The target is a peptidoglycan binding-like domain-containing protein from Gammaproteobacteria.

Target sequence: MSLNDRGAPTASTQNVMMVQESMKVAGFYHGDIDGLAGSKTYNAVRAYKKMNHMPVNNQLTDEFIEHVREHA

Starting nanobody, numbered sequentially along the chain: QVQLQESGGGLVQPGGSLRLSCAASGLTNGDYLTSWYRQAPGKERELVATTLSGTPFIQYADSVKGRFTISRDNAKNTVSLQMNSLKPEDTAVYYCNLILFRGGRFERYWGQGTQVTVSS

In silico complex, binder last:
Amino acid sequence: MSLNDRGAPTASTQNVMMVQESMKVAGFYHGDIDGLAGSKTYNAVRAYKKMNHMPVNNQLTDEFIEHVREHA
Amino acid sequence: QVQLQESGGGLVQPGGSLRLSCAASGLTNGDYLTSWYRQAPGKERELVATTLSGTPFIQYADSVKGRFTISRDNAKNTVSLQMNSLKPEDTAVYYCNLILFRGGRFERYWGQGTQVTVSS
Repeated sequence: MSLNDRGAPTASTQNVMMVQESMKVAGFYHGDIDGLAGSKTYNAVRAYKKMNHMPVNNQLTDEFIEHVREHA
Repeated sequence: QVQLQESGGGLVQPGGSLRLSCAASGLTNGDYLTSWYRQAPGKERELVATTLSGTPFIQYADSVKGRFTISRDNAKNTVSLQMNSLKPEDTAVYYCNLILFRGGRFERYWGQGTQVTVSS
């Protein structure tokens, strides 16, 4: 987990945690909400993108993050 | 109307096996995500295993990995959960859940549940 100077999760880490939580609530993700985008996270993201008719890839762009936040 | 029917629950001794099935009717074209959830008395419902139609996507909760196997029979629109090496802590009502993407949004459907009891 990436941490800032105060020991808190970075904005990037917070975004990954939000994606993991949203994917878990939806049923795509069965791992820990740890802010570490490993294979389980990327596989969940790709499955989500396939179902949402988005280009299927591992990219966690700002656009994708905002989409998940709004539709979570 | 999408409808889900679970079957295969029952009473089994620790170390035993059960196979749950979830039959779906009313499905339309497109991908759908099928999951097994479980809920033990006094506990929150938890995600157990998931598979997506049309891809080799599968995920398991850590507590069941290596013991449970999710599989899909597309000809019958059925998803099964083979549960081996059952433990008392696997005791729960098991629910089939189906998600599909339609009209720009996810639609979620639940079965009525099937009881699994693991007791010595």

All structures and changes in binding here are computed predictions, not measurements.

## Variant 1: T50V

T50 in the binder's CDR2 hydrogen-bonds to the backbone of target G27 and to target H30, against which it also rests. After T50V, the binder is predicted to lose affinity relative to the starting design, which remains the current lead.

Valine only grazes G27, and binder A61 loses its backbone hydrogen bond to H30. Since valine is about the size of threonine, the missing hydroxyl is the likely cause.

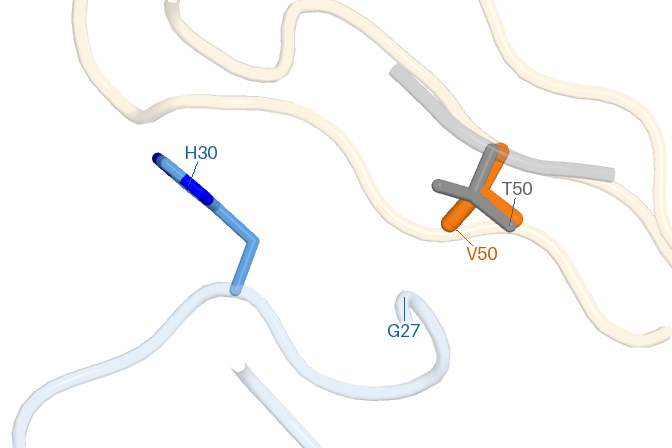
T50V beside target G27 and H30, with the old side chain gray, the new one orange and target residues blue. The close-ups each come from a single predicted structure, whose polar contacts are dashed; the description keeps to bonds found in a majority of the models.

## Variant 2: D31I + F106Y

D31 in CDR1 forms a salt bridge with target K50, while F106 in CDR3 lies against target F28, Y48 and M51. With the current lead as the baseline, the pair leaves predicted affinity about level and is not kept.

I31 trades the salt bridge for packing against K50 and M51. Y106 keeps M51, leaves both aromatic residues and hydrogen-bonds to target N52. These gains and losses may roughly cancel.

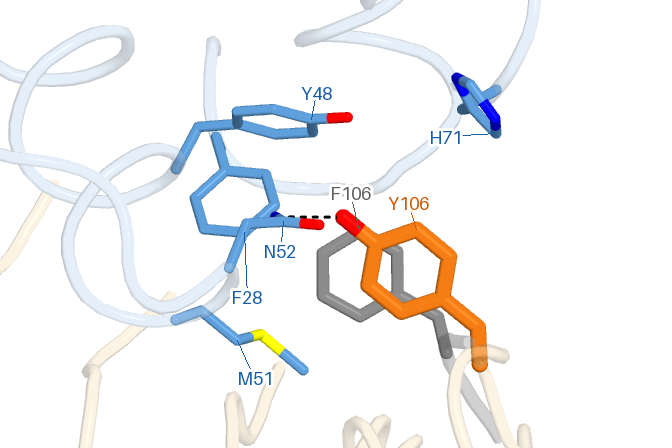
F106Y with target F28, Y48, M51 and N52.

## Variant 3: S35N + F57N

S35 in CDR1 just brushes target G27, and F57 in CDR2 sits against target F28, N43, A44 and A47. This variant's modelled grip is far looser than before.

No reliable bound arrangement emerges, so there are no new contacts to read. Exchanging a broad aromatic ring for a small amide could cost much packing, but this pair cannot separate the two effects.

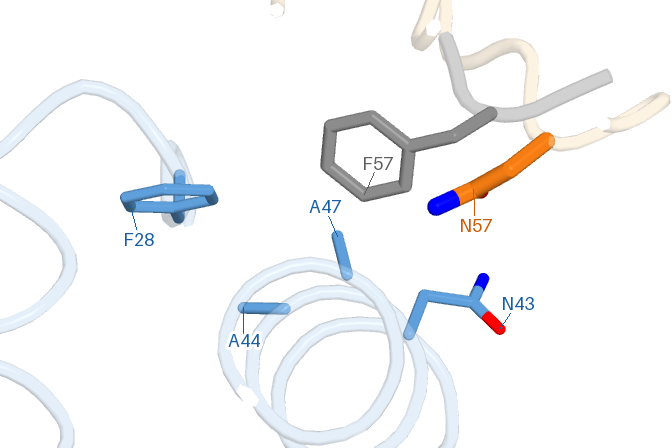
F57N with target F28, N43, A44 and A47.

## Variant 4: G54N + F106Y

G54 in CDR2 makes marginal contact with target K50, and binder F106 meets target F28, Y48 and M51. After both replacements, the binder is expected to roughly match the current lead in affinity, and neither is adopted.

N54 remains peripheral. Y106 retains Y48 and M51 and exchanges F28 for a hydrogen bond to target N52. That bond may only repay the cost of taking the hydroxyl out of water.

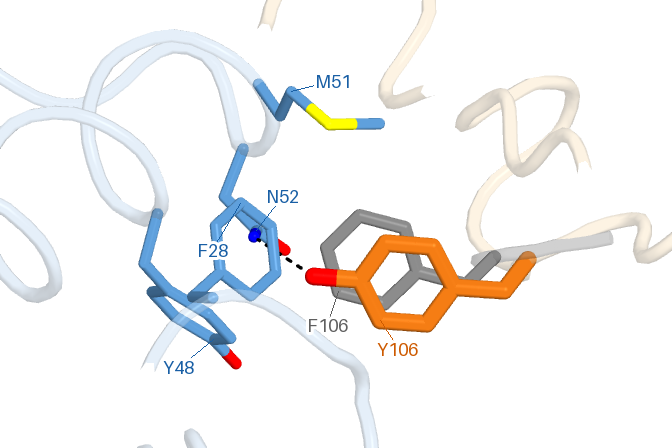
F106Y among target F28, Y48, M51 and N52.

## Variant 5: F57L

The ring of binder F57 spans target F28, N43, A44 and A47. Against the current lead, F57L lowers predicted affinity.

Leucine reaches only N43, and binder L33, L47 and T50 all lose interactions with target G27. Being hydrophobic is apparently not enough here: the ring's breadth probably both covers the helix surface and helps seat the rest of the binder.

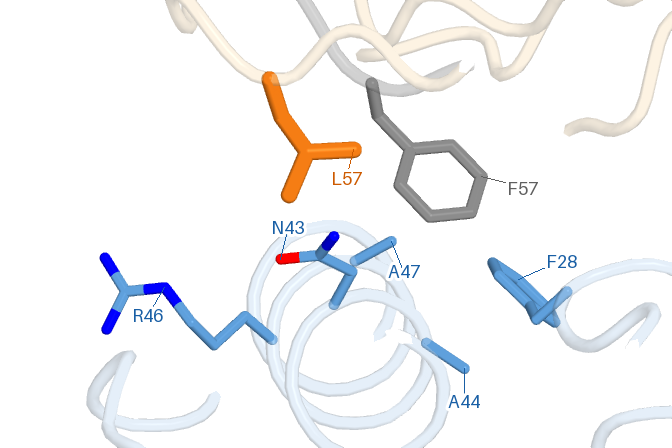
F57L with target F28, N43, A44 and A47.

## Variant 6: T50I + F57L

Binder T50 supplies hydrogen bonds to target G27 and H30, while F57 covers target F28, N43, A44 and A47. The computed grip of this variant is far looser than the current lead's.

The binder cannot be placed on the target with confidence. The loss exceeds that of F57L alone, suggesting that isoleucine, bulkier than threonine and lacking its hydroxyl, adds damage of its own.

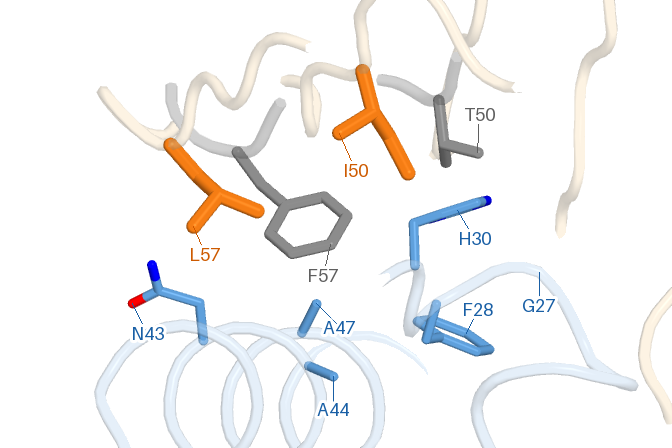
T50I and F57L with target G27, F28, H30, N43, A44 and A47.

## Variant 7: Y32T + R105Y

Y32 in CDR1 skims target M51, and R105 in CDR3 has no lasting contact with the target. After Y32T + R105Y, the binder shows a predicted gain in affinity and becomes the current lead.

T32 still only skims M51, and Y105 finds no stable partner. The contacts do not explain the gain, and neither replacement can be credited alone.

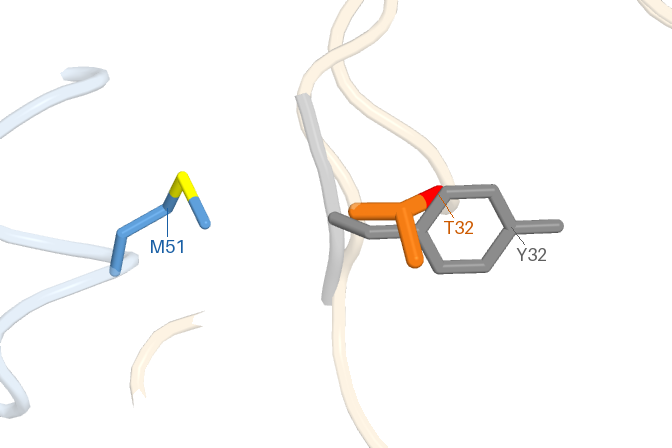
Y32T beside target M51.

## Variant 8: I99L + F101K

In CDR3, I99 touches target A26, and F101 lies across target M51, N52 and H53. Relative to the current lead, the pair raises predicted affinity, and both replacements are carried forward.

L99 now packs against target F28, while K101 contacts N52 and hydrogen-bonds to it. Leucine's different branching may suit the aromatic ring, and lysine offers a donor for the asparagine's amide. Either or both could account for the gain.

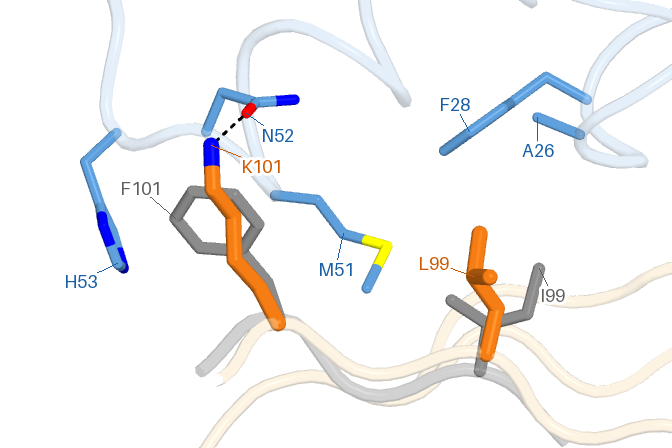
I99L and F101K with target A26, F28, M51, N52 and H53.

## Variant 9: S35N

Binder S35 is only just within reach of target G27. The S35N variant's predicted grip is tighter than before, making it the current lead.

Asparagine settles against G27, although binder L33 gives up its own contact there. The longer side chain probably fills space beside the glycine. This also points to F57N as the likelier problem in variant 3, though the surrounding sequence has since changed.

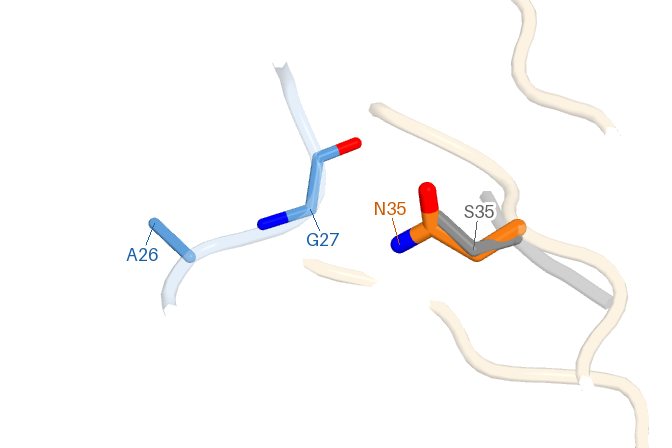
S35N beside target A26 and G27.

## Variant 10: L52M + F106Y

In the current lead, L52 of CDR2 rests on target A47, K50 and M51, and F106 on target Y48, M51 and N52. After these replacements, the binder is expected to lose affinity.

Methionine keeps leucine's partners. Y106 hydrogen-bonds to N52 but leaves Y48, and binder L33 shifts from target M51 to G27. Reduced aromatic packing or methionine's extra flexibility could be responsible.

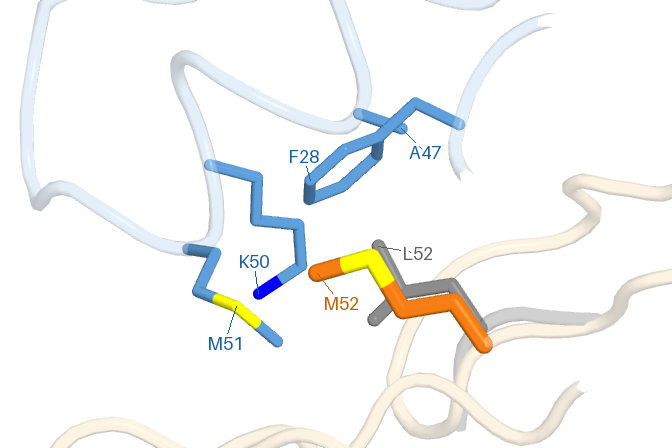
L52M with target F28, A47, K50 and M51.

## Variant 11: L52M + K101F

Binder L52 contacts target A47, K50 and M51, while K101 donates a hydrogen bond to target N52. With the current lead as the baseline, this pair lowers computed affinity.

Methionine again meets the same residues, and F101 regains target M51, N52 and H53 at the price of the hydrogen bond. Touching more residues need not help, although the cost could lie with either replacement.

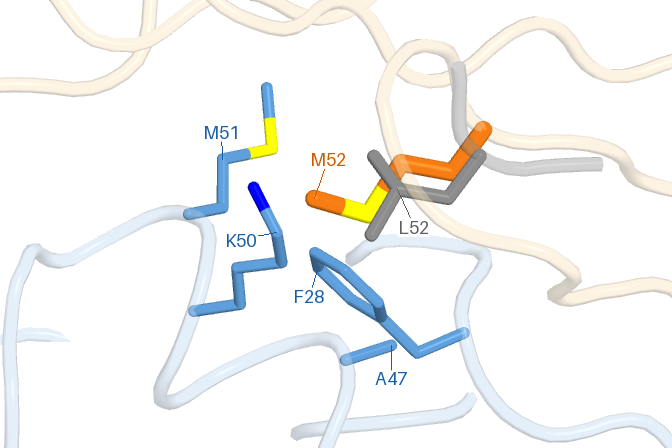
L52M beside target F28, A47, K50 and M51.

## Variant 12: S53N + F106Y

S53 in CDR2 has no persistent target partner, and binder F106 touches target Y48, M51 and N52. This variant is modelled to hold the target more loosely than the current lead does.

Binder N53 stays unengaged. Y106 again gains the N52 hydrogen bond and loses Y48, while binder L52 comes off M51. Tyrosine is never tested alone, but its extra bond brings no net predicted gain in any of these pairings.

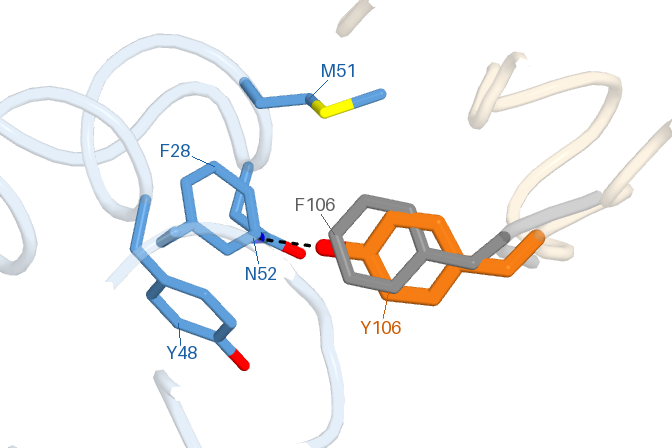
F106Y with target F28, Y48, M51 and N52.

## Variant 13: L52M + Q59L

Binder L52 sits on target A47, K50 and M51. Q59, also in CDR2, lies against target H30 and K40 and hydrogen-bonds to their backbones. After L52M + Q59L, the binder shows a large predicted loss in affinity against the current lead.

Methionine preserves the old contacts, whereas L59 moves onto target F28, Y29 and H30 without those bonds. Their loss is a plausible cause, and binder K65 also comes near the like-charged target K40.

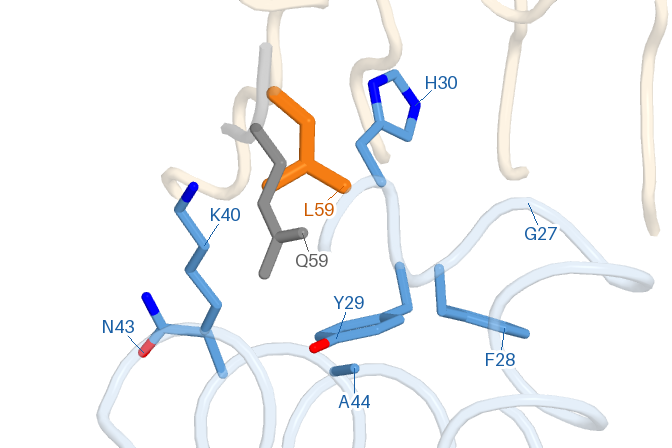
Q59L with target F28, Y29, H30 and K40.

## Variant 14: Q59L + K101F

Binder Q59 hydrogen-bonds to the backbone of target H30 and K40, and K101 to target N52. Compared with the current lead, the pair sharply lowers predicted affinity.

L59 lies against target F28, Y29 and H30, and F101 against target M51, N52 and H53. Both trade hydrogen bonds for nonpolar contact, which apparently fails to compensate.

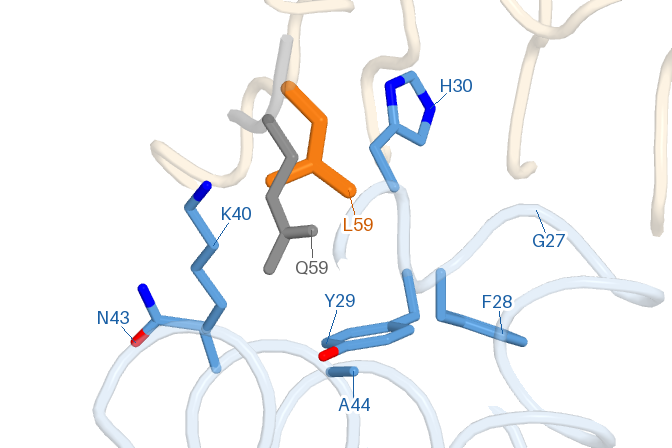
Q59L beside target F28, Y29, H30 and K40.

## Variant 15: N35S + L99I

Binder N35 and L99 rest on the neighbouring target loop residues G27 and F28, respectively. With both returned to their starting identities, the predicted grip is far looser than the current lead's.

S35 makes no sustained contact, and I99 meets G27 instead of F28. Binder L47 and T50 lose interactions with G27, although binder Y37 gains a hydrogen bond to target H30. Together, N35 and L99 seem to keep this loop well seated.

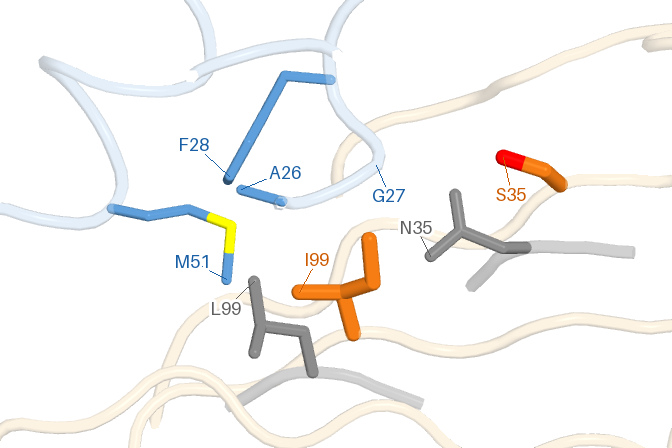
N35S and L99I with target A26, G27, F28 and M51.

## Variant 16: Q59L

The amide of binder Q59 links the backbones of target H30 and K40. After Q59L alone, affinity is predicted to fall far below that of the current lead.

Leucine again finds target F28, Y29 and H30, while binder Y60 loses its backbone bond to K40 and F57 slips off target A44. This replacement could by itself explain the large losses in variants 13 and 14, probably because leucine cannot satisfy polar backbone groups.

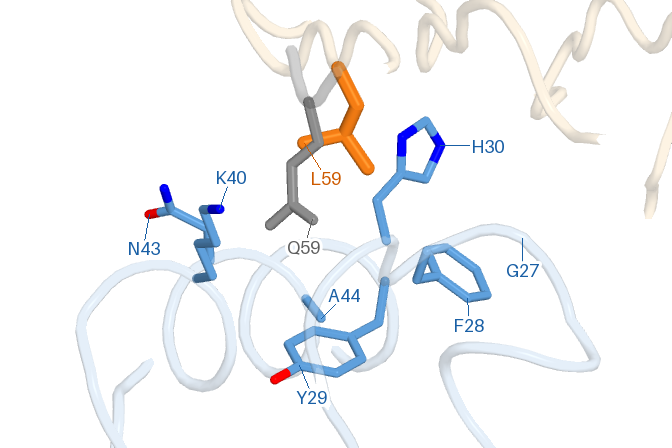
Q59L with target F28, Y29, H30, K40 and A44.

## Variant 17: F57L + R108Y

Binder F57 covers target F28, N43, A44 and A47, and R108 in CDR3 hydrogen-bonds to the backbone of target A26. With the current lead as the baseline, the pair greatly lowers modelled affinity.

Y108 keeps the A26 bond and adds packing, but L57 holds only N43 and A47. Binder L47 and T50 lose interactions with target G27, as in variant 5. That implicates F57L without clearing R108Y.

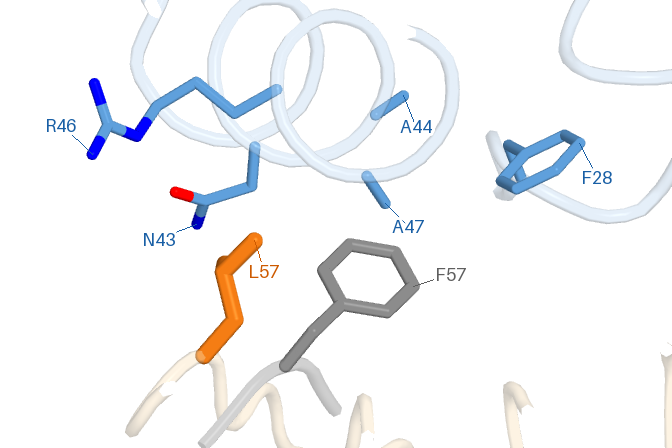
F57L beside target F28, N43, A44 and A47.

## Variant 18: T32F + F57E

Binder T32 has no regular target contact in the current lead, while F57 occupies the patch formed by target F28, N43, A44 and A47. This variant's expected grip is far looser than before.

No dependable complex is predicted. Burying a carboxylate on a largely nonpolar patch would be costly, so F57E is the likelier cause, though T32F may contribute.

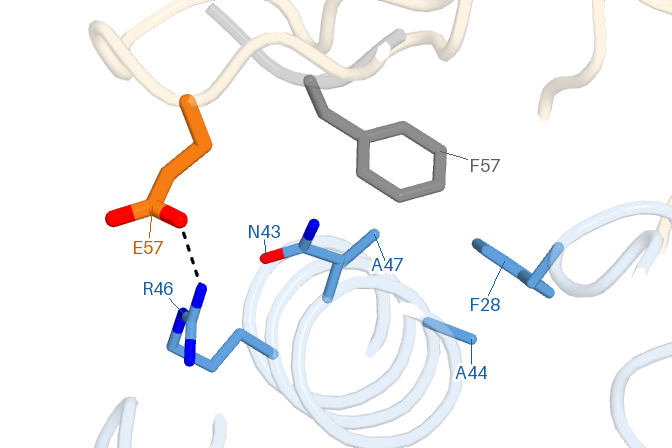
F57E with target F28, N43, A44, R46 and A47.

## The resulting design and what the target favors

The best design is variant 9, carrying Y32T + S35N + I99L + F101K + R105Y. Its interface is modelled with confidence, and it is predicted to bind far better than the starting nanobody.

Final sequence: QVQLQESGGGLVQPGGSLRLSCAASGLTNGDTLTNWYRQAPGKERELVATTLSGTPFIQYADSVKGRFTISRDNAKNTVSLQMNSLKPEDTAVYYCNLLLKRGGYFERYWGQGTQVTVSS

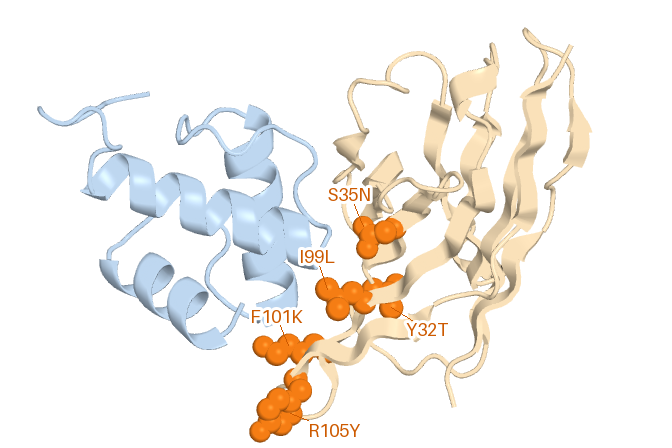
The final complex, with the target pale blue, the binder pale orange and side chains that differ from the start as orange spheres.

The predictions favor a binder that pairs hydrogen bonds around the target's G27 to H30 loop with broad packing on the adjacent helix. The clearest preferences, each tested singly, are a hydroxyl at T50 for target G27 and H30, an amide at Q59 for the backbone of target H30 and K40, an aromatic ring at F57 for target F28, N43, A44 and A47, and asparagine at binder position 35 to reach G27.

In CDR3, the predictions favor L99 against target F28 and K101 bonded to target N52, though that evidence comes from paired replacements. T32 and Y105 also help as a pair, for no visible reason. Nothing tried supports changing binder L52 or F106.

The main things to avoid are nonpolar side chains at binder positions 50 and 59, smaller or polar ones at 57, and undoing N35 and L99 together.